Mutations in a minibinder against a Rhodococcus pyridoxamine 5'-phosphate oxidase family protein

The starting design was a three-helix minibinder of 77 residues. It lay against its target, a pyridoxamine 5'-phosphate oxidase family protein from Rhodococcus, using its first two helices and the loop after the second. All structures and binding changes described here were computed, not measured.

Target: MVKDNVRSLHSLLSCVETVMLTTIDDHYWLISRPMMLQIDTDLQSQGILHLFAPARSRAITHIAARAAVNVSFASLTRSVSLSGTADFTTDRATVERAWHDRLDPWFPHGAAQVALIEVTIDEARLWNSPDAVAETRWHVG

Starting design: GLSKDEQLVAALKVLLRPQLLEEAEKVYRKNPGASNAELEELVFDATQDTGLYMFSKEDIQSAIAEAKAEVARRSGQ

Computed backbone of the complex, before any changes:
């Protein structure tokens, strides 16, 4: 049951190039920006998403102050909303181990300029139908 | 050929280059005595928070040179 939902999430996200990460700013506004999504075994085994952002961006500042985040995307037939808790690291060895060649054109200054964001997913909501009205909701972990 | 990511980044650079030039000009006007190295660092910082982070060091250097030329043209013409 939970494993079936995680397989569905993994399958849906494998077709997605970018997602919107929403963070909470110092005025309690919800701020969203596009993020590069990397799917790896940690999603299935631990419910963790990895995202890459410039280390000096406001997304990192927001997460440092308020860890609650949302990750979402929407299309005509498939949509997801992931509520979770974010942390980040700029440790070069860690960033380089997670690095994928597709990121190279997006980050021409390399791993030194980048933070790896880890989102521990607390709740996933999926809309996965040609009719786009059905909602699947479950708690992760 | 080019990957999808390379193609998208190339297209975005064309669309967003005017914004990079705006940032470079703002930085230069605020710091007219700064060295090129200082200007590069300041413009780099501006790109990291404004969605312009895909611009390379060479792009930033070019934008600074263009910004200086634009400022010089306005003041000398």
């Amino acid at each position: 049951m939970v494993k079936d939902n995680v397989r569905s999430l993994h399958s849906l996200l494998s077709c997605v190039e970018t997602v919107m990460l929403t963070t909470i700013d110092d005025h309690y506004w919800l701020i969203s920006r596009p993020m590069m999504l990397q799917i790896d075994t940690d999603l299935q085994s631990q419910g963790i998403l990895h995202l890459f952002a410039p280390a000096r961006s406001r997304a990192i500042t927001h997460i440092a102050a308020r860890a609650a985040v949302n990750v979402s995307f929407a299309s005509l037939t498939r949509s997801v909303s992931l509520s979770g808790t974010a942390d980040f690291t700029t440790d070069r060895a860690t960033v380089e181990r997670a690095w994928h060649d597709r990121l190279d054109p997006w980050f021409p200054h390399g791993a030194a300029q980048v933070a790896l964001i880890e989102v521990t997913i607390d709740e996933a909501r999926l809309w996965n139908s040609p009719d786009a009205v059905a909602e699947t909701r479950w708690h992760v972990g | 050929g080019l990957s999808k990511d390379e193609q998208l980044v190339a297209a975005l650079k064309v669309l967003l280059r005017p914004q990079l030039l705006e940032e470079a000009e703002k930085v230069y006007r605020k710091n007219p005595g700064a060295s090129n190295a200082e200007l590069e660092e300041l413009v780099f910082d501006a790109t990291q928070d404004t969605g312009l982070y895909m611009f390379s060091k060479e792009d930033i250097q070019s934008a600074i040179a263009e910004a200086k030329a634009e400022v010089a043209r306005r003041s000398g013409q």

On binder helix 1, Asp5, Leu8, Val9 and Leu12 gathered around target Trp106. Helix 2 presented acidic side chains to target Arg56 and Arg58, and the following loop rested on target Pro54 and the stretch from Trp106 to His109.

The first mutation, M54Y, replaced a loop methionine that lay against target Trp106. Grafting it onto the starting design improved the predicted grip, and this mutant became the working design. Tyr54 met the same tryptophan, and its flat ring probably offered a better packing surface than the flexible methionine.

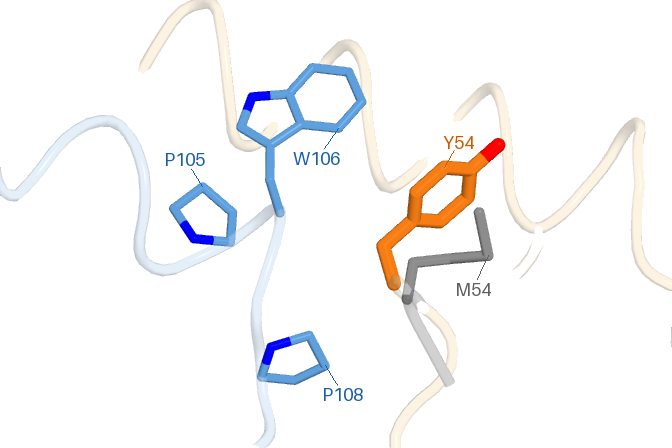
M54Y, with the old side chain in gray, the new one in orange, and target Pro105, Trp106 and Pro108 in blue. Here and below, any dashes link polar atoms that lie close in one sampled model; the text goes by what most predictions agree on, which may be fewer bonds.

Q48L and G51D were made together. Gln48 on helix 2 touched target Pro54 and Arg56 and hydrogen-bonded to Gln113, while the binder's Gly51 had no lasting contact. Once both were made, the binder was predicted to hold more tightly, and both joined M54Y in the working design. Leu48 kept the packing and formed a backbone-to-backbone hydrogen bond with target Arg58, and Asp51 made a salt bridge to target Arg33. Helix 1 gained contacts with target Glu17 and Pro34, while helix 2 shed some with Arg56 and Arg58. Nonpolar packing and the new charge pair could each have helped.

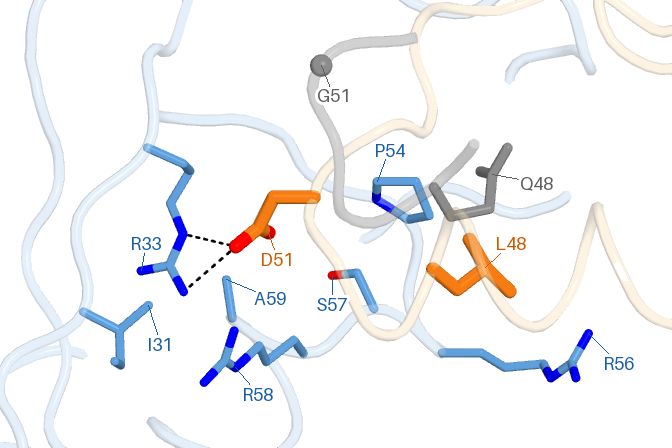
Q48L and G51D, with target residues including Arg33, Pro54, Arg56 and Arg58.

K57R altered a helix 3 lysine that only grazed target His109. With this mutation, engagement was predicted to be preserved, and it was not kept. The arginine was just as peripheral and carried the same charge, which probably explains the tie.

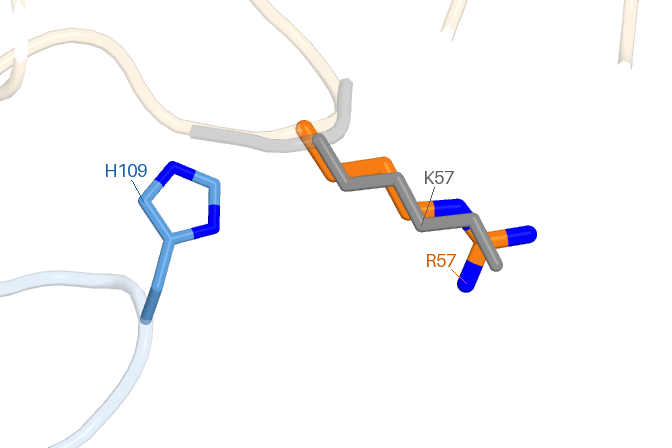
K57R beside target His109.

The next mutant combined D5V and Y53F. Binder Asp5 formed a salt bridge with target Arg102 and a hydrogen bond with Trp106, and binder Tyr53 lay on target Pro54, Ser57 and Phe107. With the pair installed, the mutant was computed to be an inferior binder and was dropped. Val5 lost both polar links and touched target Met36 and Pro105 instead, while Phe53 no longer reached target Ser57. Binder Lys4 also lost its salt bridge to target Glu17, and binder Leu8 left Trp106. A loosened helix 1 is a plausible cause, though the two mutations were not separated.

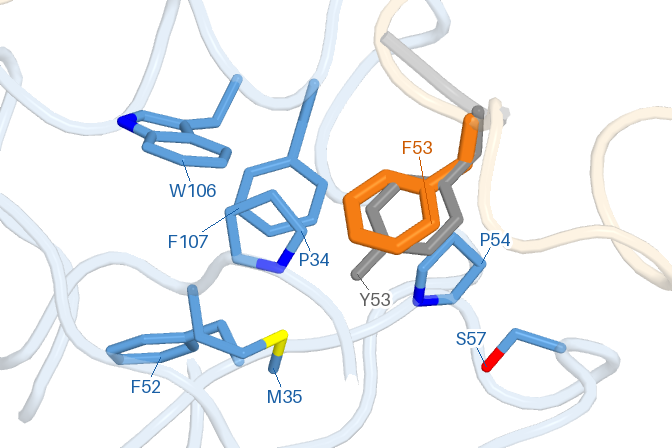
Y53F, with target residues including Pro54, Ser57 and Phe107.

L48Q restored glutamine where the leucine rested on target Pro54 and Arg56. This loosened the modelled grip, so Leu48 stayed. The glutamine regained its hydrogen bond to target Gln113, but its backbone link to target Arg58 disappeared, as did helix 1's packing against target Glu17 and Pro34. The reversion showed that leucine contributed in its own right, perhaps by seating the whole binder better.

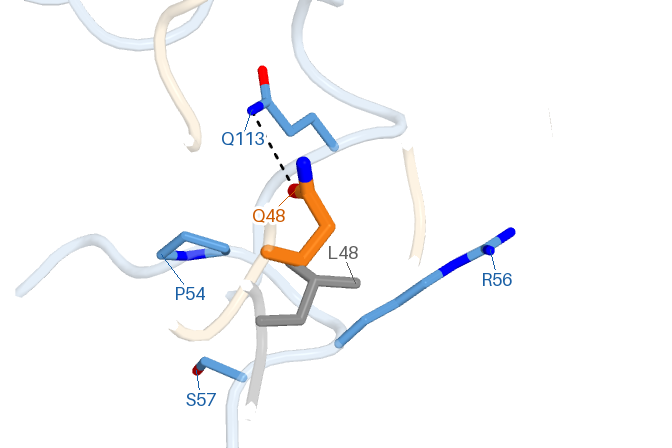
L48Q among target Pro54, Arg56, Ser57 and Gln113.

V71M changed a helix 3 valine with no consistent target contact. Once it was made, the binder was expected to grip about as tightly as the working design, which kept its valine. The methionine also stayed out of the interface.

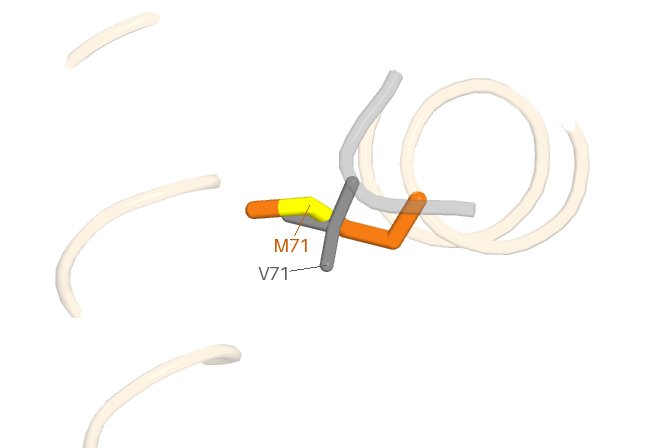
V71M, with no target residue near enough to draw.

D49E lengthened a helix 2 aspartate that by now only brushed target Arg58. Predicted engagement was preserved, and the mutation was not adopted. The glutamate made equally faint contact, so the extra reach apparently added nothing.

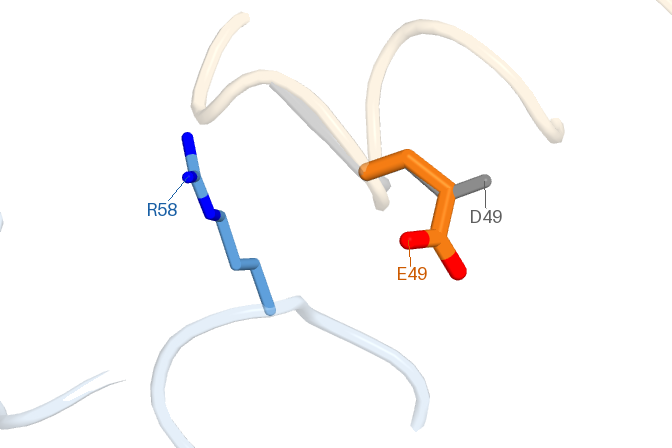
D49E beside target Arg58.

D49E was then paired with Q7L, at a helix 1 glutamine that had no regular partner on the target. With both installed, the mutant was modelled as an equivalent binder, leaving the working design unchanged. Leu7 found no partner either, and Glu49 again only skimmed target Arg58. Binder Leu12 slipped off target Trp106, as it had with K57R and V71M, suggesting that this contact was dispensable.

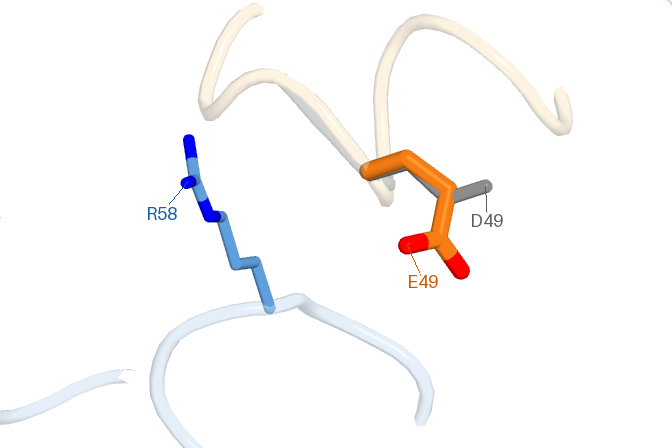
D49E in the double mutant, beside target Arg58.

F55L replaced a loop phenylalanine whose backbone hydrogen-bonded to target His109. Grafting it onto the working design greatly loosened the predicted grip, and it was rejected. Leu55 kept that bond, so the contacts did not explain the loss. The ring may have supported the shape of the binder's own loop.

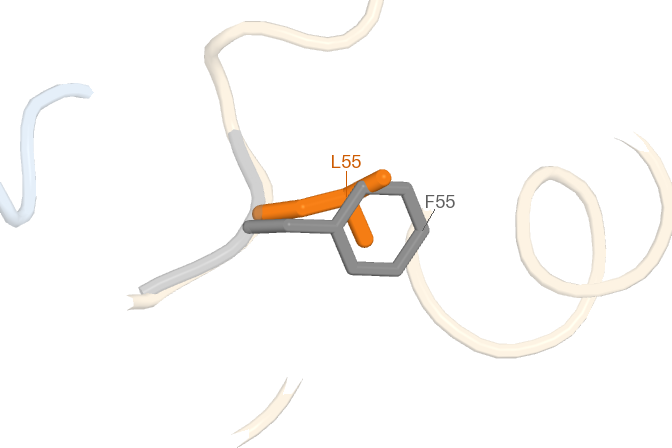
F55L, with no target residue within drawing range.

L48Y exchanged the leucine on target Pro54 and Arg56 for an aromatic residue. Once it was made, the binder was predicted to hold far more loosely, and leucine was retained. Tyr48 kept the leucine's contacts and added target Ser57. The contacts alone did not account for the drop, but the large ring may have fitted this site poorly.

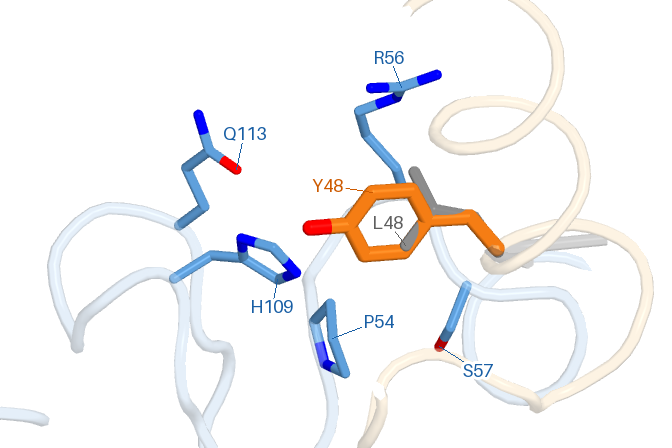
L48Y, with target residues including Pro54, Arg56 and Ser57.

I60Y changed a helix 3 isoleucine that scarcely reached target His109. When the binder took it on, computed engagement was impaired, and it was set aside. Tyr60 both lay against that histidine and hydrogen-bonded to it, so the cost presumably arose elsewhere, perhaps in accommodating a larger side chain.

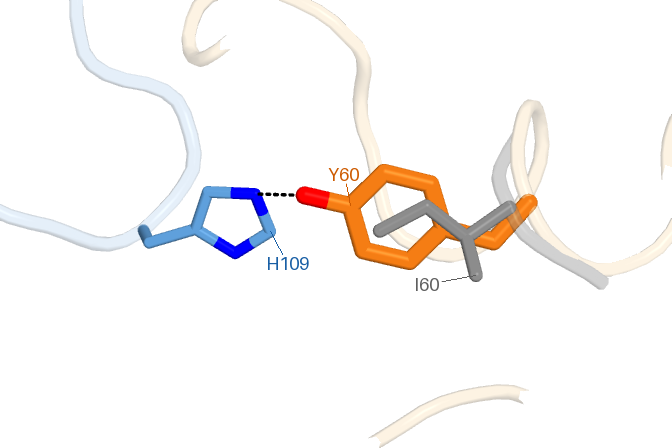
I60Y beside target His109.

K4R swapped the helix 1 lysine that formed a salt bridge with target Glu17. With it installed, the mutant was a predicted equal of the working design and was not carried forward. Arg4 made the same bridge, suggesting that either positive side chain served.

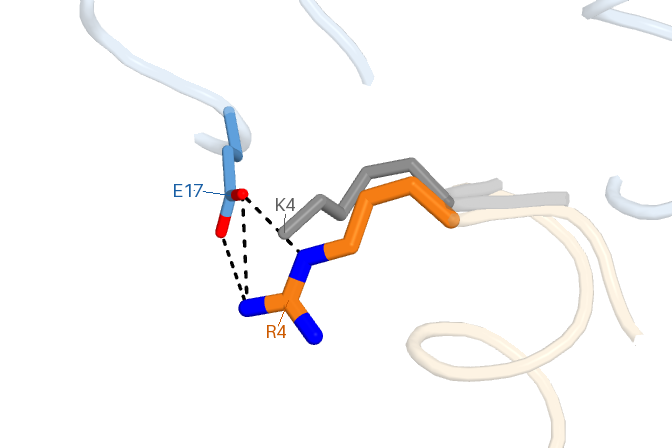
K4R beside target Glu17.

D5Y replaced the aspartate linked to target Arg102 and Trp106. Adding it weakened the modelled grip, so Asp5 remained. Tyr5 touched target Met36 and hydrogen-bonded to Arg102, but the salt bridge was gone, and both it and binder Leu8 were off target Trp106. These losses echoed the mutant containing D5V and suggested that a short acidic side chain suited the spot by engaging both target residues.

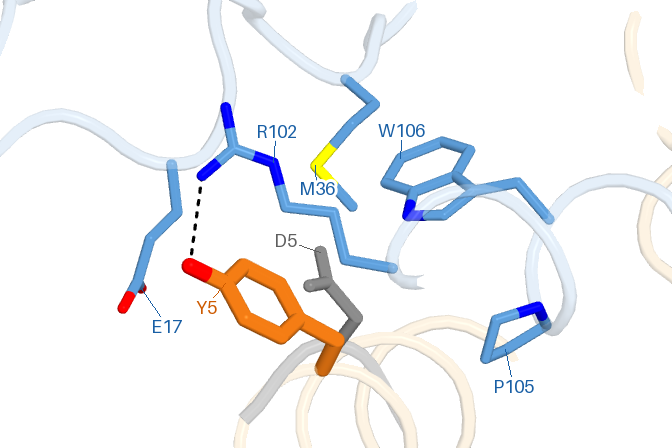
D5Y, with target residues including Met36, Arg102 and Trp106.

D45S and L48S put two serines on helix 2, where Asp45 had a salt bridge to target Arg56 and Leu48 covered target Pro54 and Arg56. Once both were made, the expected grip was much looser, and the pair was discarded. Ser45 offered only a hydrogen bond to the arginine. Ser48 still touched its two neighbours but lost the backbone bond to target Arg58, and helix 1 lost packing much as it had with L48Q. The missing charge, the reduced nonpolar surface or both may have been responsible.

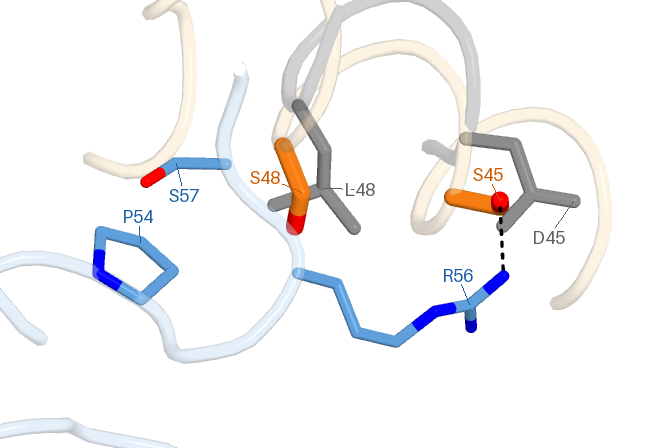
D45S and L48S near target Pro54, Arg56 and Ser57.

S56Q enlarged a loop serine in light contact with target Pro108 and His109. Engagement was predicted to suffer, and the serine stayed. Gln56 settled against the proline, which left the decline without an evident cause in the contacts.

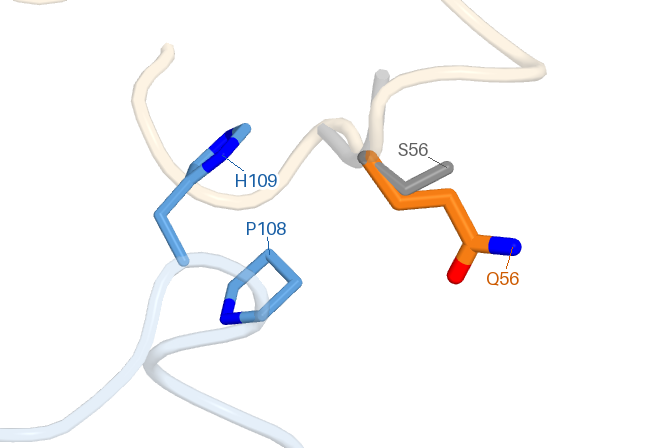
S56Q near target Pro108 and His109.

F44P and I60L changed two binder residues near target His109, which Phe44 leaned on and Ile60 merely grazed. With both installed, the mutant was computed to be a far inferior binder and was not kept. Pro44 made no stable contact, while Leu60 remained marginal. Proline removed the ring and could have distorted helix 2, making it the likelier cause, although neither mutation was tested alone.

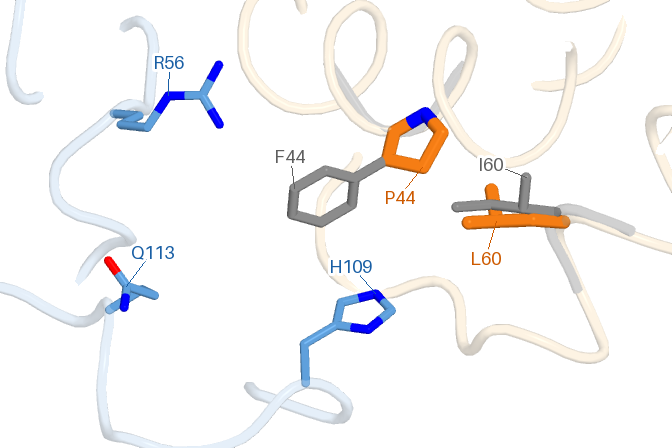
F44P and I60L near target Arg56, His109 and Gln113.

D49Q removed the charge from the aspartate at the fringe of target Arg58. Grafting it onto the working design left the predicted grip about the same, and it was not adopted. Gln49 hydrogen-bonded to the backbone of target Arg56 and, through its own backbone, to Arg58, which also gained a salt bridge from binder Asp51. These extra polar links may have done little more than replace interactions with water.

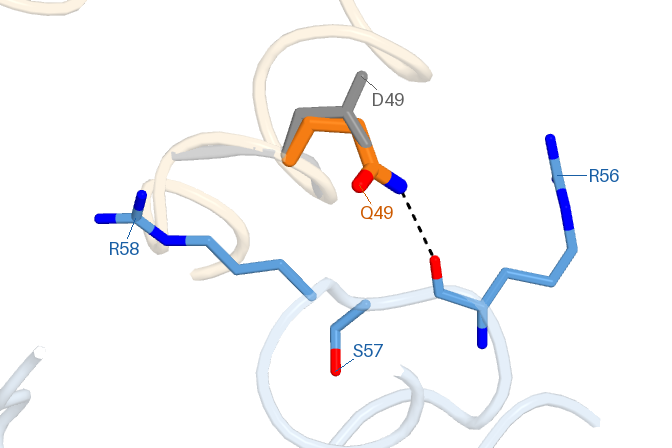
D49Q near target Arg56, Ser57 and Arg58.

The best design overall carried Q48L, G51D and M54Y. It was predicted to bind far better than the starting design, with a confidently modelled interface.

Final design: GLSKDEQLVAALKVLLRPQLLEEAEKVYRKNPGASNAELEELVFDATLDTDLYYFSKEDIQSAIAEAKAEVARRSGQ

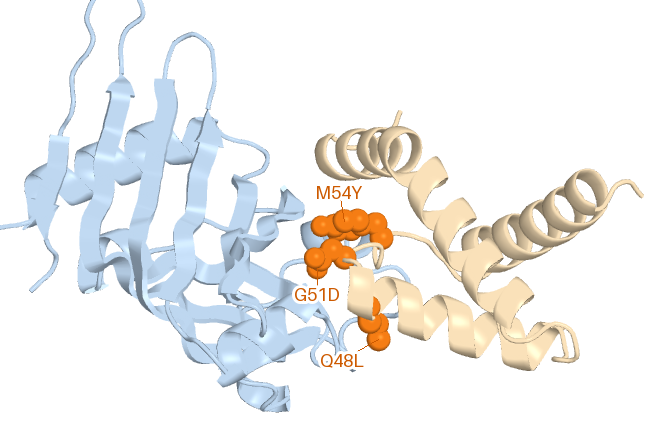
The final complex, with the target in pale blue, the binder in pale orange, and the side chains that differ from the start as orange spheres.

The predictions favor a binder that surrounds target Trp106 with nonpolar side chains at positions 8 and 9 and a tyrosine at 54, which in the final model also hydrogen-bonded to the backbone of target Pro34. They favor aspartate at 5 to link target Arg102 and Trp106, a medium-sized nonpolar leucine at 48 against target Pro54 and Arg56, and phenylalanine at 55. The best design also placed Phe44 on target His109, Tyr53 on target Phe107, and complementary charges at 4, 45 and 51 opposite target Glu17, Arg56 and Arg33, though their separate contributions were not established.

Binder positions 7, 49, 57 and 71 tolerated the substitutions tried. The predictions argue against polar or bulky replacements at 48, losing the acid at 5, leucine at 55, larger side chains at 56 and 60, and probably proline in helix 2, even where such a change adds contacts.